# Editing a nanobody against a Serpula lacrymans gag domain protein

The target is a retrotransposon gag domain-containing protein from Serpula lacrymans var. lacrymans.

Target sequence: MSNAAASKPTKFGQIVSFDGMPDQANRWILSAKAYFDINDTIYDLDKKKVFEALSHMEEGAALAWKETKLTEYTGLGKYPKWADFKTDFNGTFITANIKGRKEERGKKVEEANHPQQYN

Starting nanobody, numbered sequentially: QVQLVESGGGSVQAGGSLRLSCAASGYTDNIGLMAWFRQAPGKGDERVAVIAVLVGLTNYADSVKGRFTISQDNAKNTVYLQMNSLKPEDTALYYCASRDDDDSIKDYQNWGQGTQVTVSS

Modelled complex:
């Protein structure tokens, strides 16, 4: 049984669930940021954004990744800035989708990427 | 730099409608949010509507929800505020603001001069 719920648009200012499918990841993370931006009186700290995004990862590869990240953040005793969280998410879920779309010779864009950005 | 110019203000009787426009020009490629604010005499600013222009999500102040609609025309770099069922308490200077789509930016960076809306009973 296919899970069509992962492709549904944001319902009136709610973030939809993300199950880890790469072809939905870019739209999902951009929509999550937009949701935080239009609700910025609530999401006035980056940790609130990070936890809200993680709270919508309840299935598939997204759930496994969420559990890994919660363990990591607890171990560090701090939460990432949204920009760092988004970079980490993109490196995990979006790279394959972007690669599939840019089938031109190259991956020049990727060789210059330094993955650090840890605060 | 981004320049924002509002238009469409004026006087209207209670129950009437107006449509405001906010045209953006200059360095507009990175705009992520556009919003309408209002300021009545002797009161602080109120954000009445906001749109995330890249995805189309919107939000409204409770005081205008159901009566005002924010929308966009990306081909013209313009957002609109359709104001229906206007009330005397909607009388204010209405102005728009923009913020780039950048994870490190939290405040609105650009502000228009505003257009006056006056609603008479």
């Amino acid at each position: 049984m296919s899970n069509a719920a992962a492709s549904k648009p944001t319902k009136f200012g709610q973030i939809v669930s993300f199950d880890g499918m790469p072809d939905q990841a870019n739209r999902w993370i951009l929509s999550a940021k937009a949701y935080f931006d239009i609700n910025d009186t609530i999401y006035d700290l980056d940790k609130k954004k990070v936890f809200e995004a993680l709270s919508h990862m309840e299935e598939g590869a997204a759930l496994a990744w969420k559990e890994t990240k919660l363990t990591e953040y607890t171990g560090l005793g701090k939460y990432p800035k949204w920009a760092d969280f988004k970079t980490d998410f993109n490196g995990t879920f979006i790279t394959a989708n972007i690669k599939g779309r840019k089938e031109e010779r190259g991956k020049k864009v990727e060789e210059a990427n330094h993955p650090q950005q840890y605060n | 730099q981004v320049q924002l110019v509002e238009s469409g203000g004026g006087s209207v009787q209670a129950g009437g409608s107006l449509r405001l426009s906010c045209a953006a020009s200059g360095y507009t490629d990175n705009i992520g949010l556009m919003a309408w604010f209002r300021q009545a005499p002797g009161k602080g600013d109120e954000r009445v509507a906001v749109i995330a222009v890249l995805v189309g999500l919107t939000n409204y102040a409770d005081s205008v929800k159901g009566r005002f609609t924010i929308s966009q025309d990306n081909a013209k770099n313009t957002v609109y505020l359709q104001m229906n069922s206007l009330k005397p308490e909607d009388t204010a200077l209405y102005y728009c603001a923009s913020r780039d789509d950048d994870d490190s930016i939290k405040d609105y960076q650009n502000w228009g001069q505003g257009t006056q809306v006056t609603v008479s009973s």

Every structure and binding outcome here is a model's prediction, not a measurement.

Trial 1. With V50G, L57I and D102L, computed binding goes down sharply. The binder's CDR2 residues Val50 and Leu57 normally press against target Ile38, while its CDR3 Asp102 only grazes target Lys33. The variant has no reliable pose, but glycine plausibly leaves a gap beside Ile38.

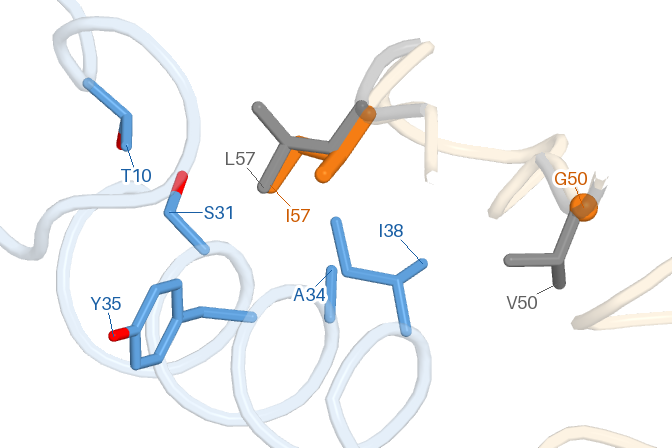
L57I and V50G overlaid on the earlier pose near Ala34, Tyr35 and Ile38, with old side chains gray, new ones orange and target residues blue. Only one of the repeated predictions is pictured each time, with dashes for its possible hydrogen bonds; a bond that most other predictions lack is treated as absent in the text.

Trial 2. T58R, R99P and K106R score far below the starting design, and the model cannot place the binder confidently. Its Thr58 and Lys106 are peripheral, but Arg99 in CDR3 forms a salt bridge with target Asp37. Proline cannot supply that charge and constrains the backbone, making it the likeliest culprit.

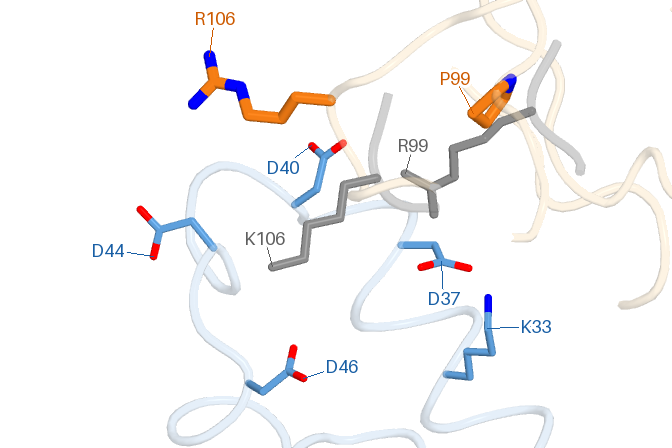
R99P and K106R overlaid on the earlier pose near target Asp37, Asp40 and Asp46.

Trial 3. L57F, D102G and D103Y are predicted to weaken binding greatly. The binder's Asp103 rests against target Lys33, Trp82 and Ala83 and pairs with Lys86. Tyrosine gives up that charge pairing, though without a dependable pose the blame is uncertain.

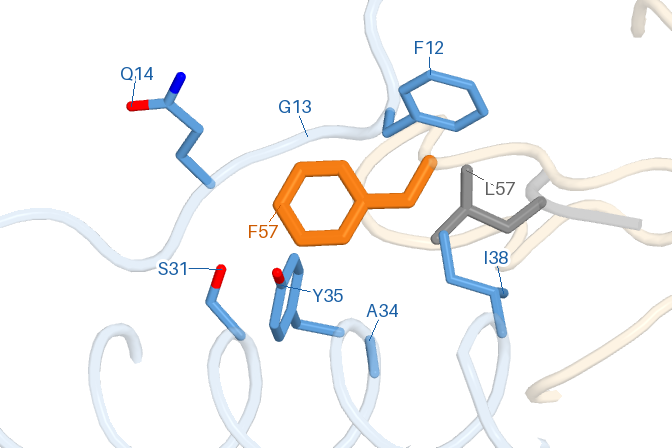
L57F near target Phe12, Ala34, Tyr35 and Ile38.

Trial 4. L33I, L57R and D102Q together are predicted to be very harmful, and no convincing pose emerges. The binder's CDR1 Leu33 originally leans on target Asp37, and its Leu57 covers Ala34, Tyr35 and Ile38. Charged arginine is probably a poor match for that greasy stretch of helix.

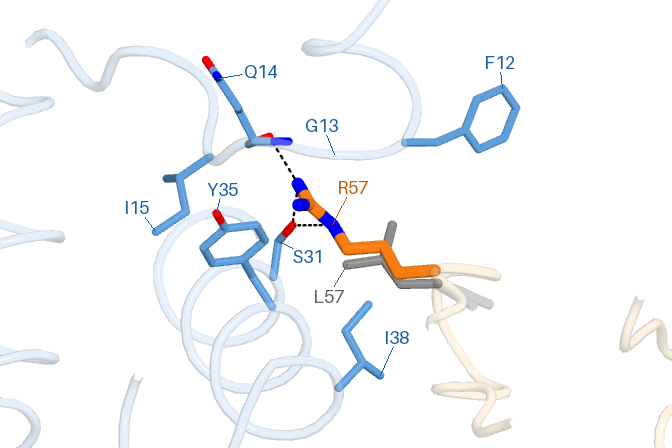
L57R near target Phe12, Tyr35 and Ile38.

Trial 5. Under T58S, R99F and D103S, computed binding drops steeply. The new contacts cannot be trusted, but neutral residues cannot replace the salt bridges from the binder's Arg99 to target Asp37 and from its Asp103 to Lys86.

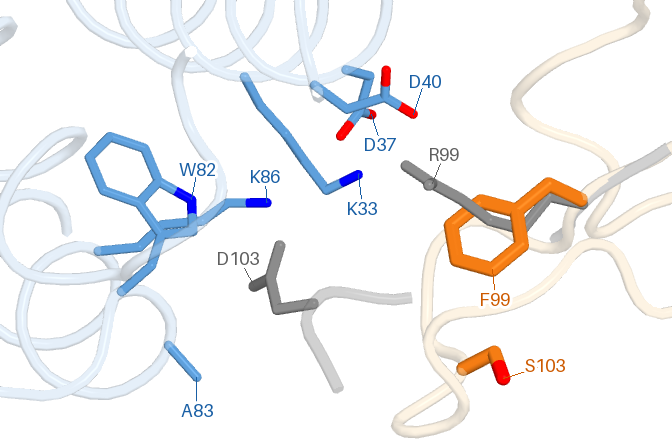
D103S and R99F overlaid on the earlier pose near target Asp37 and Lys86.

Trial 6. A52M, T58W and K106Y score far below the best design so far, with the binder's placement unresolved. Its small Ala52 sits against target Ala34, so methionine may crowd the helix. The other edits also add bulk, at positions that only brush the target.

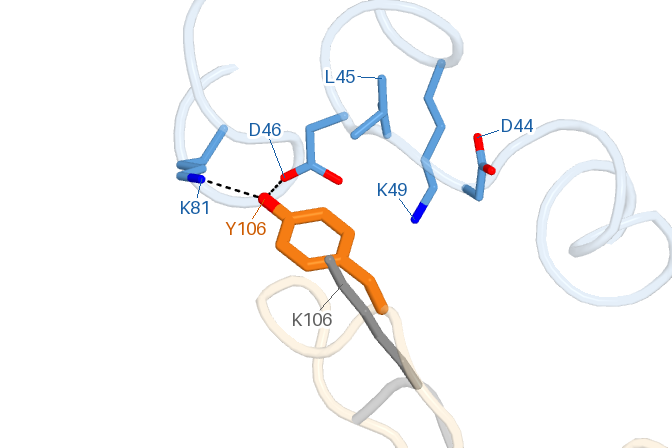
K106Y near target Asp44, Asp46 and Lys49.

Trial 7. L57V, D102E and K106Y are predicted to weaken binding. The binder's Tyr106 gains a hydrogen bond to target Asp46, and its Glu102 still just skims Lys33. Its shorter Val57 keeps Ala34 and Ile38 but no longer reaches Tyr35, a loss that may outweigh the new bond.

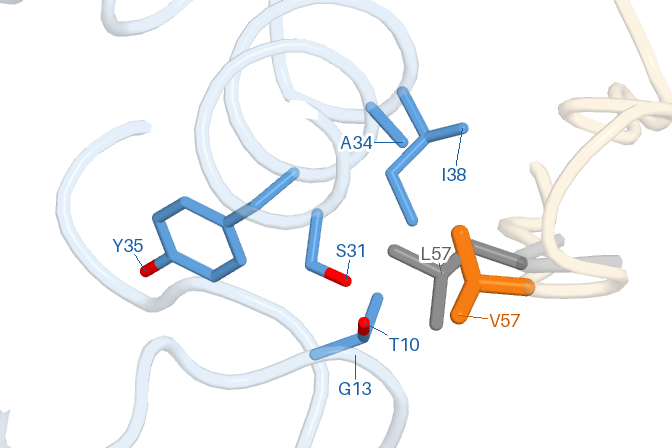
L57V beside target Ala34, Tyr35 and Ile38.

Trial 8. With L33R, L57V and D103Y, computed binding goes down heavily and the pose becomes uncertain. The binder's Val57 allowed a pose in trial 7, so suspicion falls on bulky Arg33 beside target Asp37, or on Tyr103 giving up the salt bridge to Lys86.

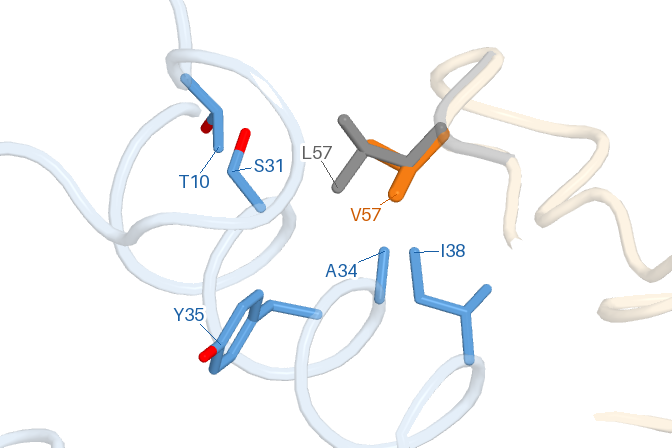
L57V overlaid on the earlier pose near target Ala34, Tyr35 and Ile38.

Trial 9. L57G, R99Y and D103L score far below the starting design, which remains the best design so far. No credible pose results. The edits strip away the side chain covering target Tyr35 and the charges facing Asp37 and Lys86, and any of these losses could matter.

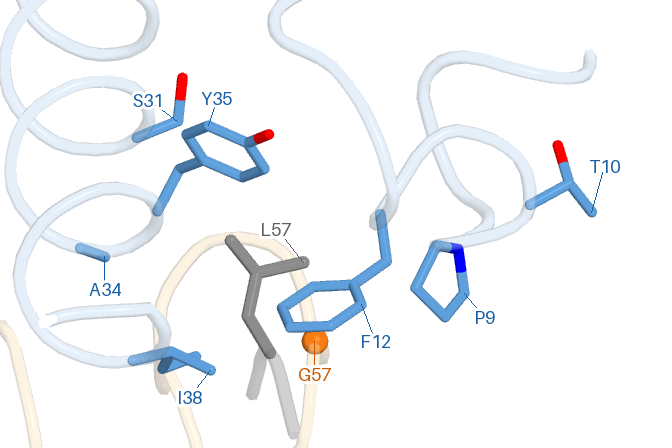
L57G near target Ala34, Tyr35 and Ile38.

Trial 10. L57W, T58E and S104Y are predicted to strengthen binding, and all are carried forward. The pose shifts. The binder's broad Trp57 spans target Ser31, Ala34 and Tyr35 and the loop from Lys11 to Gly13. Its Glu58 forms a salt bridge and a backbone-to-backbone hydrogen bond with Lys11, and its Tyr104 meets Ala83, where serine had no steady contact. The binder's Ala52 loosens from Ala34 and its Asp103 from Lys33, while its Asp102 gains a backbone hydrogen bond with Lys33. Engaging the target loop probably helps, though no edit is tested alone.

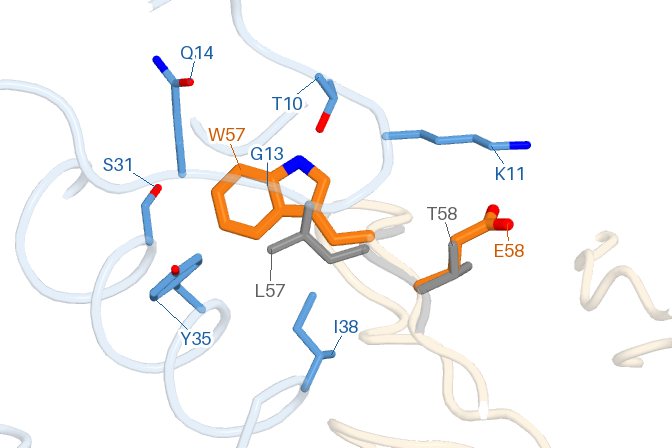
L57W and T58E near target Lys11, Gly13, Ser31 and Tyr35.

Trial 11. I51L, A52P and D101E send computed binding far down, leaving no trustworthy pose. The binder's Ile51 and Ala52 hardly touch the target, so proline may act by distorting CDR2. Its Asp101 pairs with target Lys33 but lies near the like-charged Asp37, and a longer glutamate could upset that balance.

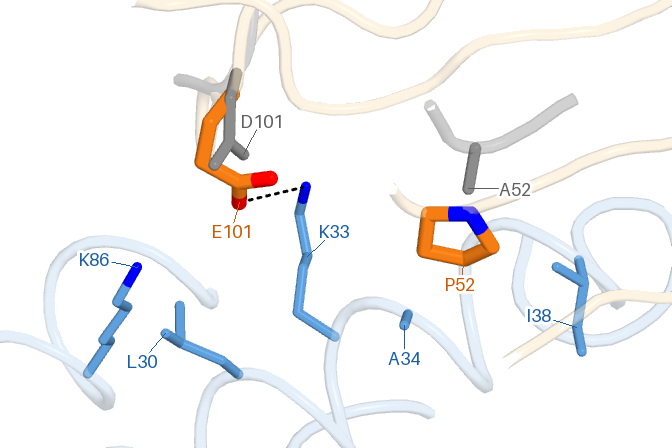
D101E and A52P near target Lys33, Ala34 and Ile38.

Trial 12. A52S, V55Y and D102N score above the best design so far and are kept. The binder's Val55 only grazed target Ala34, whereas Tyr55 lies against Ser31 and Ala34 and hydrogen-bonds to the Ser31 backbone. That looks like the main gain, since its Ser52 remains marginal and its Asn102 preserves the backbone bond with Lys33. It comes despite the binder's Asn59 losing its packing on Ile38 and its bond to Asn39.

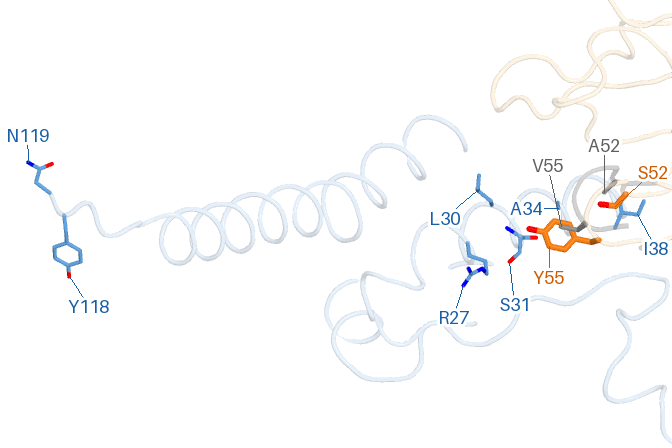
V55Y and A52S near target Ser31, Ala34 and Ile38.

Trial 13. V50L, Y55W and D103G are predicted to be very harmful. The binder's Leu50 still touches target Ile38. Its Trp55 adds contact with Leu30 but loses the hydrogen bond to Ser31, while its Gly103 gives up Ala83 and the Lys86 salt bridge. The bond from its Asn102 to Lys33 also goes. Extra hydrophobic surface apparently does not repay these polar losses.

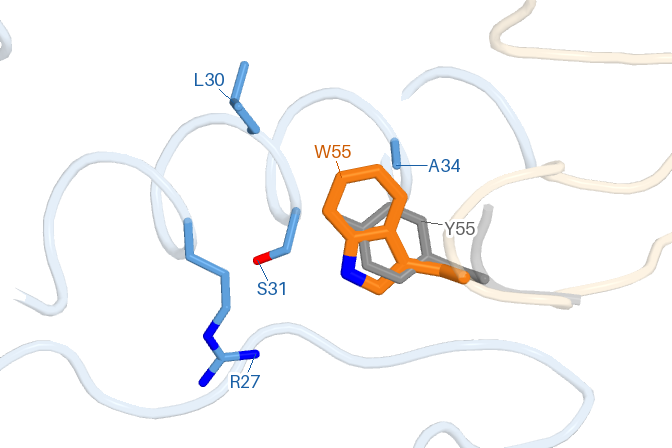
Y55W beside target Leu30, Ser31 and Ala34.

Trial 14. With V50T, L54A and I105N, computed binding goes up, and this becomes the best design so far. The binder's Thr50, similar in shape to valine, stays against target Ile38, and positions 54 and 105 make no steady contact before or after. Elsewhere, its Leu33 and Asn59 settle onto Ile38 and its Glu58 onto Phe12, while its Asp101 loses the Lys33 salt bridge. The edited residues' own contacts do not explain the gain, which may reflect snugger seating.

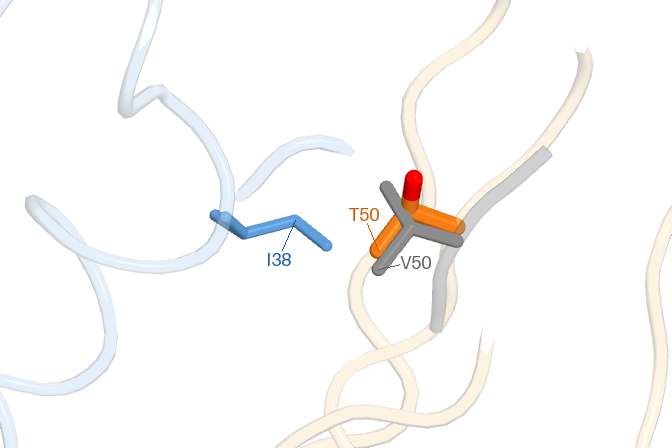
V50T beside target Ile38.

Trial 15. L33Q, N102G and D103E are predicted to weaken binding greatly. The binder's polar Gln33 retains little of leucine's contact with target Asp37 and Ile38. Its Gly102 keeps the backbone bond with Lys33. Its Glu103 adds another and still pairs with Lys86, but no longer nestles against Trp82, Ala83 and Lys86. Its Trp57 and Tyr60 also slip from Lys11 and Phe12, respectively. Keeping the charge seems insufficient when the fit loosens.

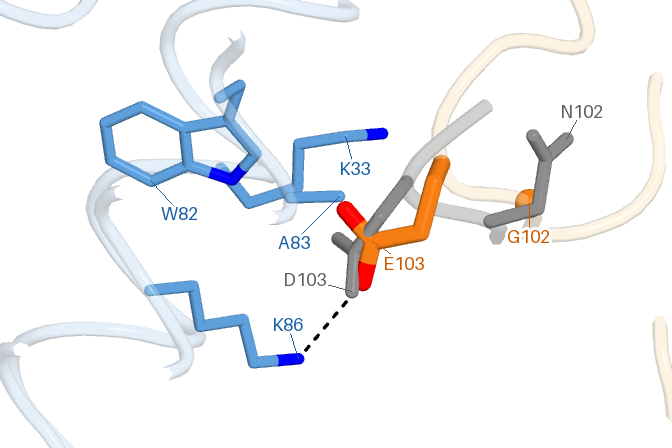
D103E and N102G near target Lys33, Trp82, Ala83 and Lys86.

Trial 16. I51T, Y55I and N59E score far below the best design so far. The binder's position 51 stays marginal, but its Ile55 loses target Ser31 and scarcely reaches Ala34. Its Glu59 still touches Ile38 but loses the hydrogen bonds to that backbone and to Asn39, plausibly because it lacks asparagine's amide donor. The binder's hold on Lys11 and Ile38 loosens elsewhere too.

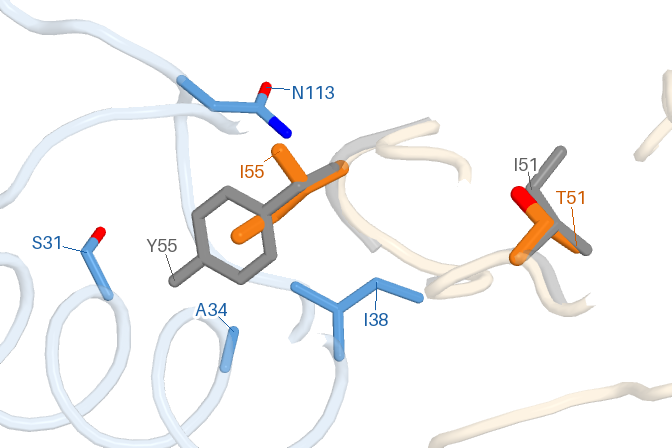
Y55I and I51T near target Ser31, Ala34 and Ile38, with the old binder overlaid on the new pose.

The overall best design comes from trial 14 and carries V50T, A52S, L54A, V55Y, L57W, T58E, D102N, S104Y and I105N. Its predicted binding is far stronger than the starting design's, and its interface is modelled with confidence.

Final sequence: QVQLVESGGGSVQAGGSLRLSCAASGYTDNIGLMAWFRQAPGKGDERVATISVAYGWENYADSVKGRFTISQDNAKNTVYLQMNSLKPEDTALYYCASRDDNDYNKDYQNWGQGTQVTVSS

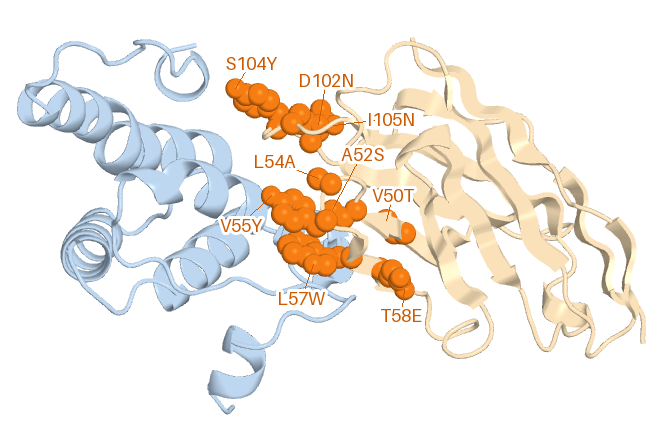
The final complex, with the target pale blue, the binder pale orange and side chains that differ from the start as orange spheres.

The predictions favor a binder that covers the target helix from Ser31 to Ile38 and reaches the Lys11 to Gly13 loop. On the binder, that means a broad tryptophan at 57, glutamate at 58 facing Lys11, and tyrosine at 55 bonding to the Ser31 backbone. Around target Ile38, they favor the binder's hydrophobic Leu33, compact Thr50 and hydrogen-bonding Asn59, with a small residue at 52.

They also favor matched charges: the binder's framework Arg47 and CDR3 Arg99 against the acidic Asp37 and Asp40 patch, and its short Asp103 against Lys86, with Tyr104 on neighboring Ala83. Every variant replacing the binder's Leu33, Arg99 or Asp103 scores far lower, as do those introducing proline or glycine. Because edits always come in groups, these are patterns to avoid rather than proven individual effects.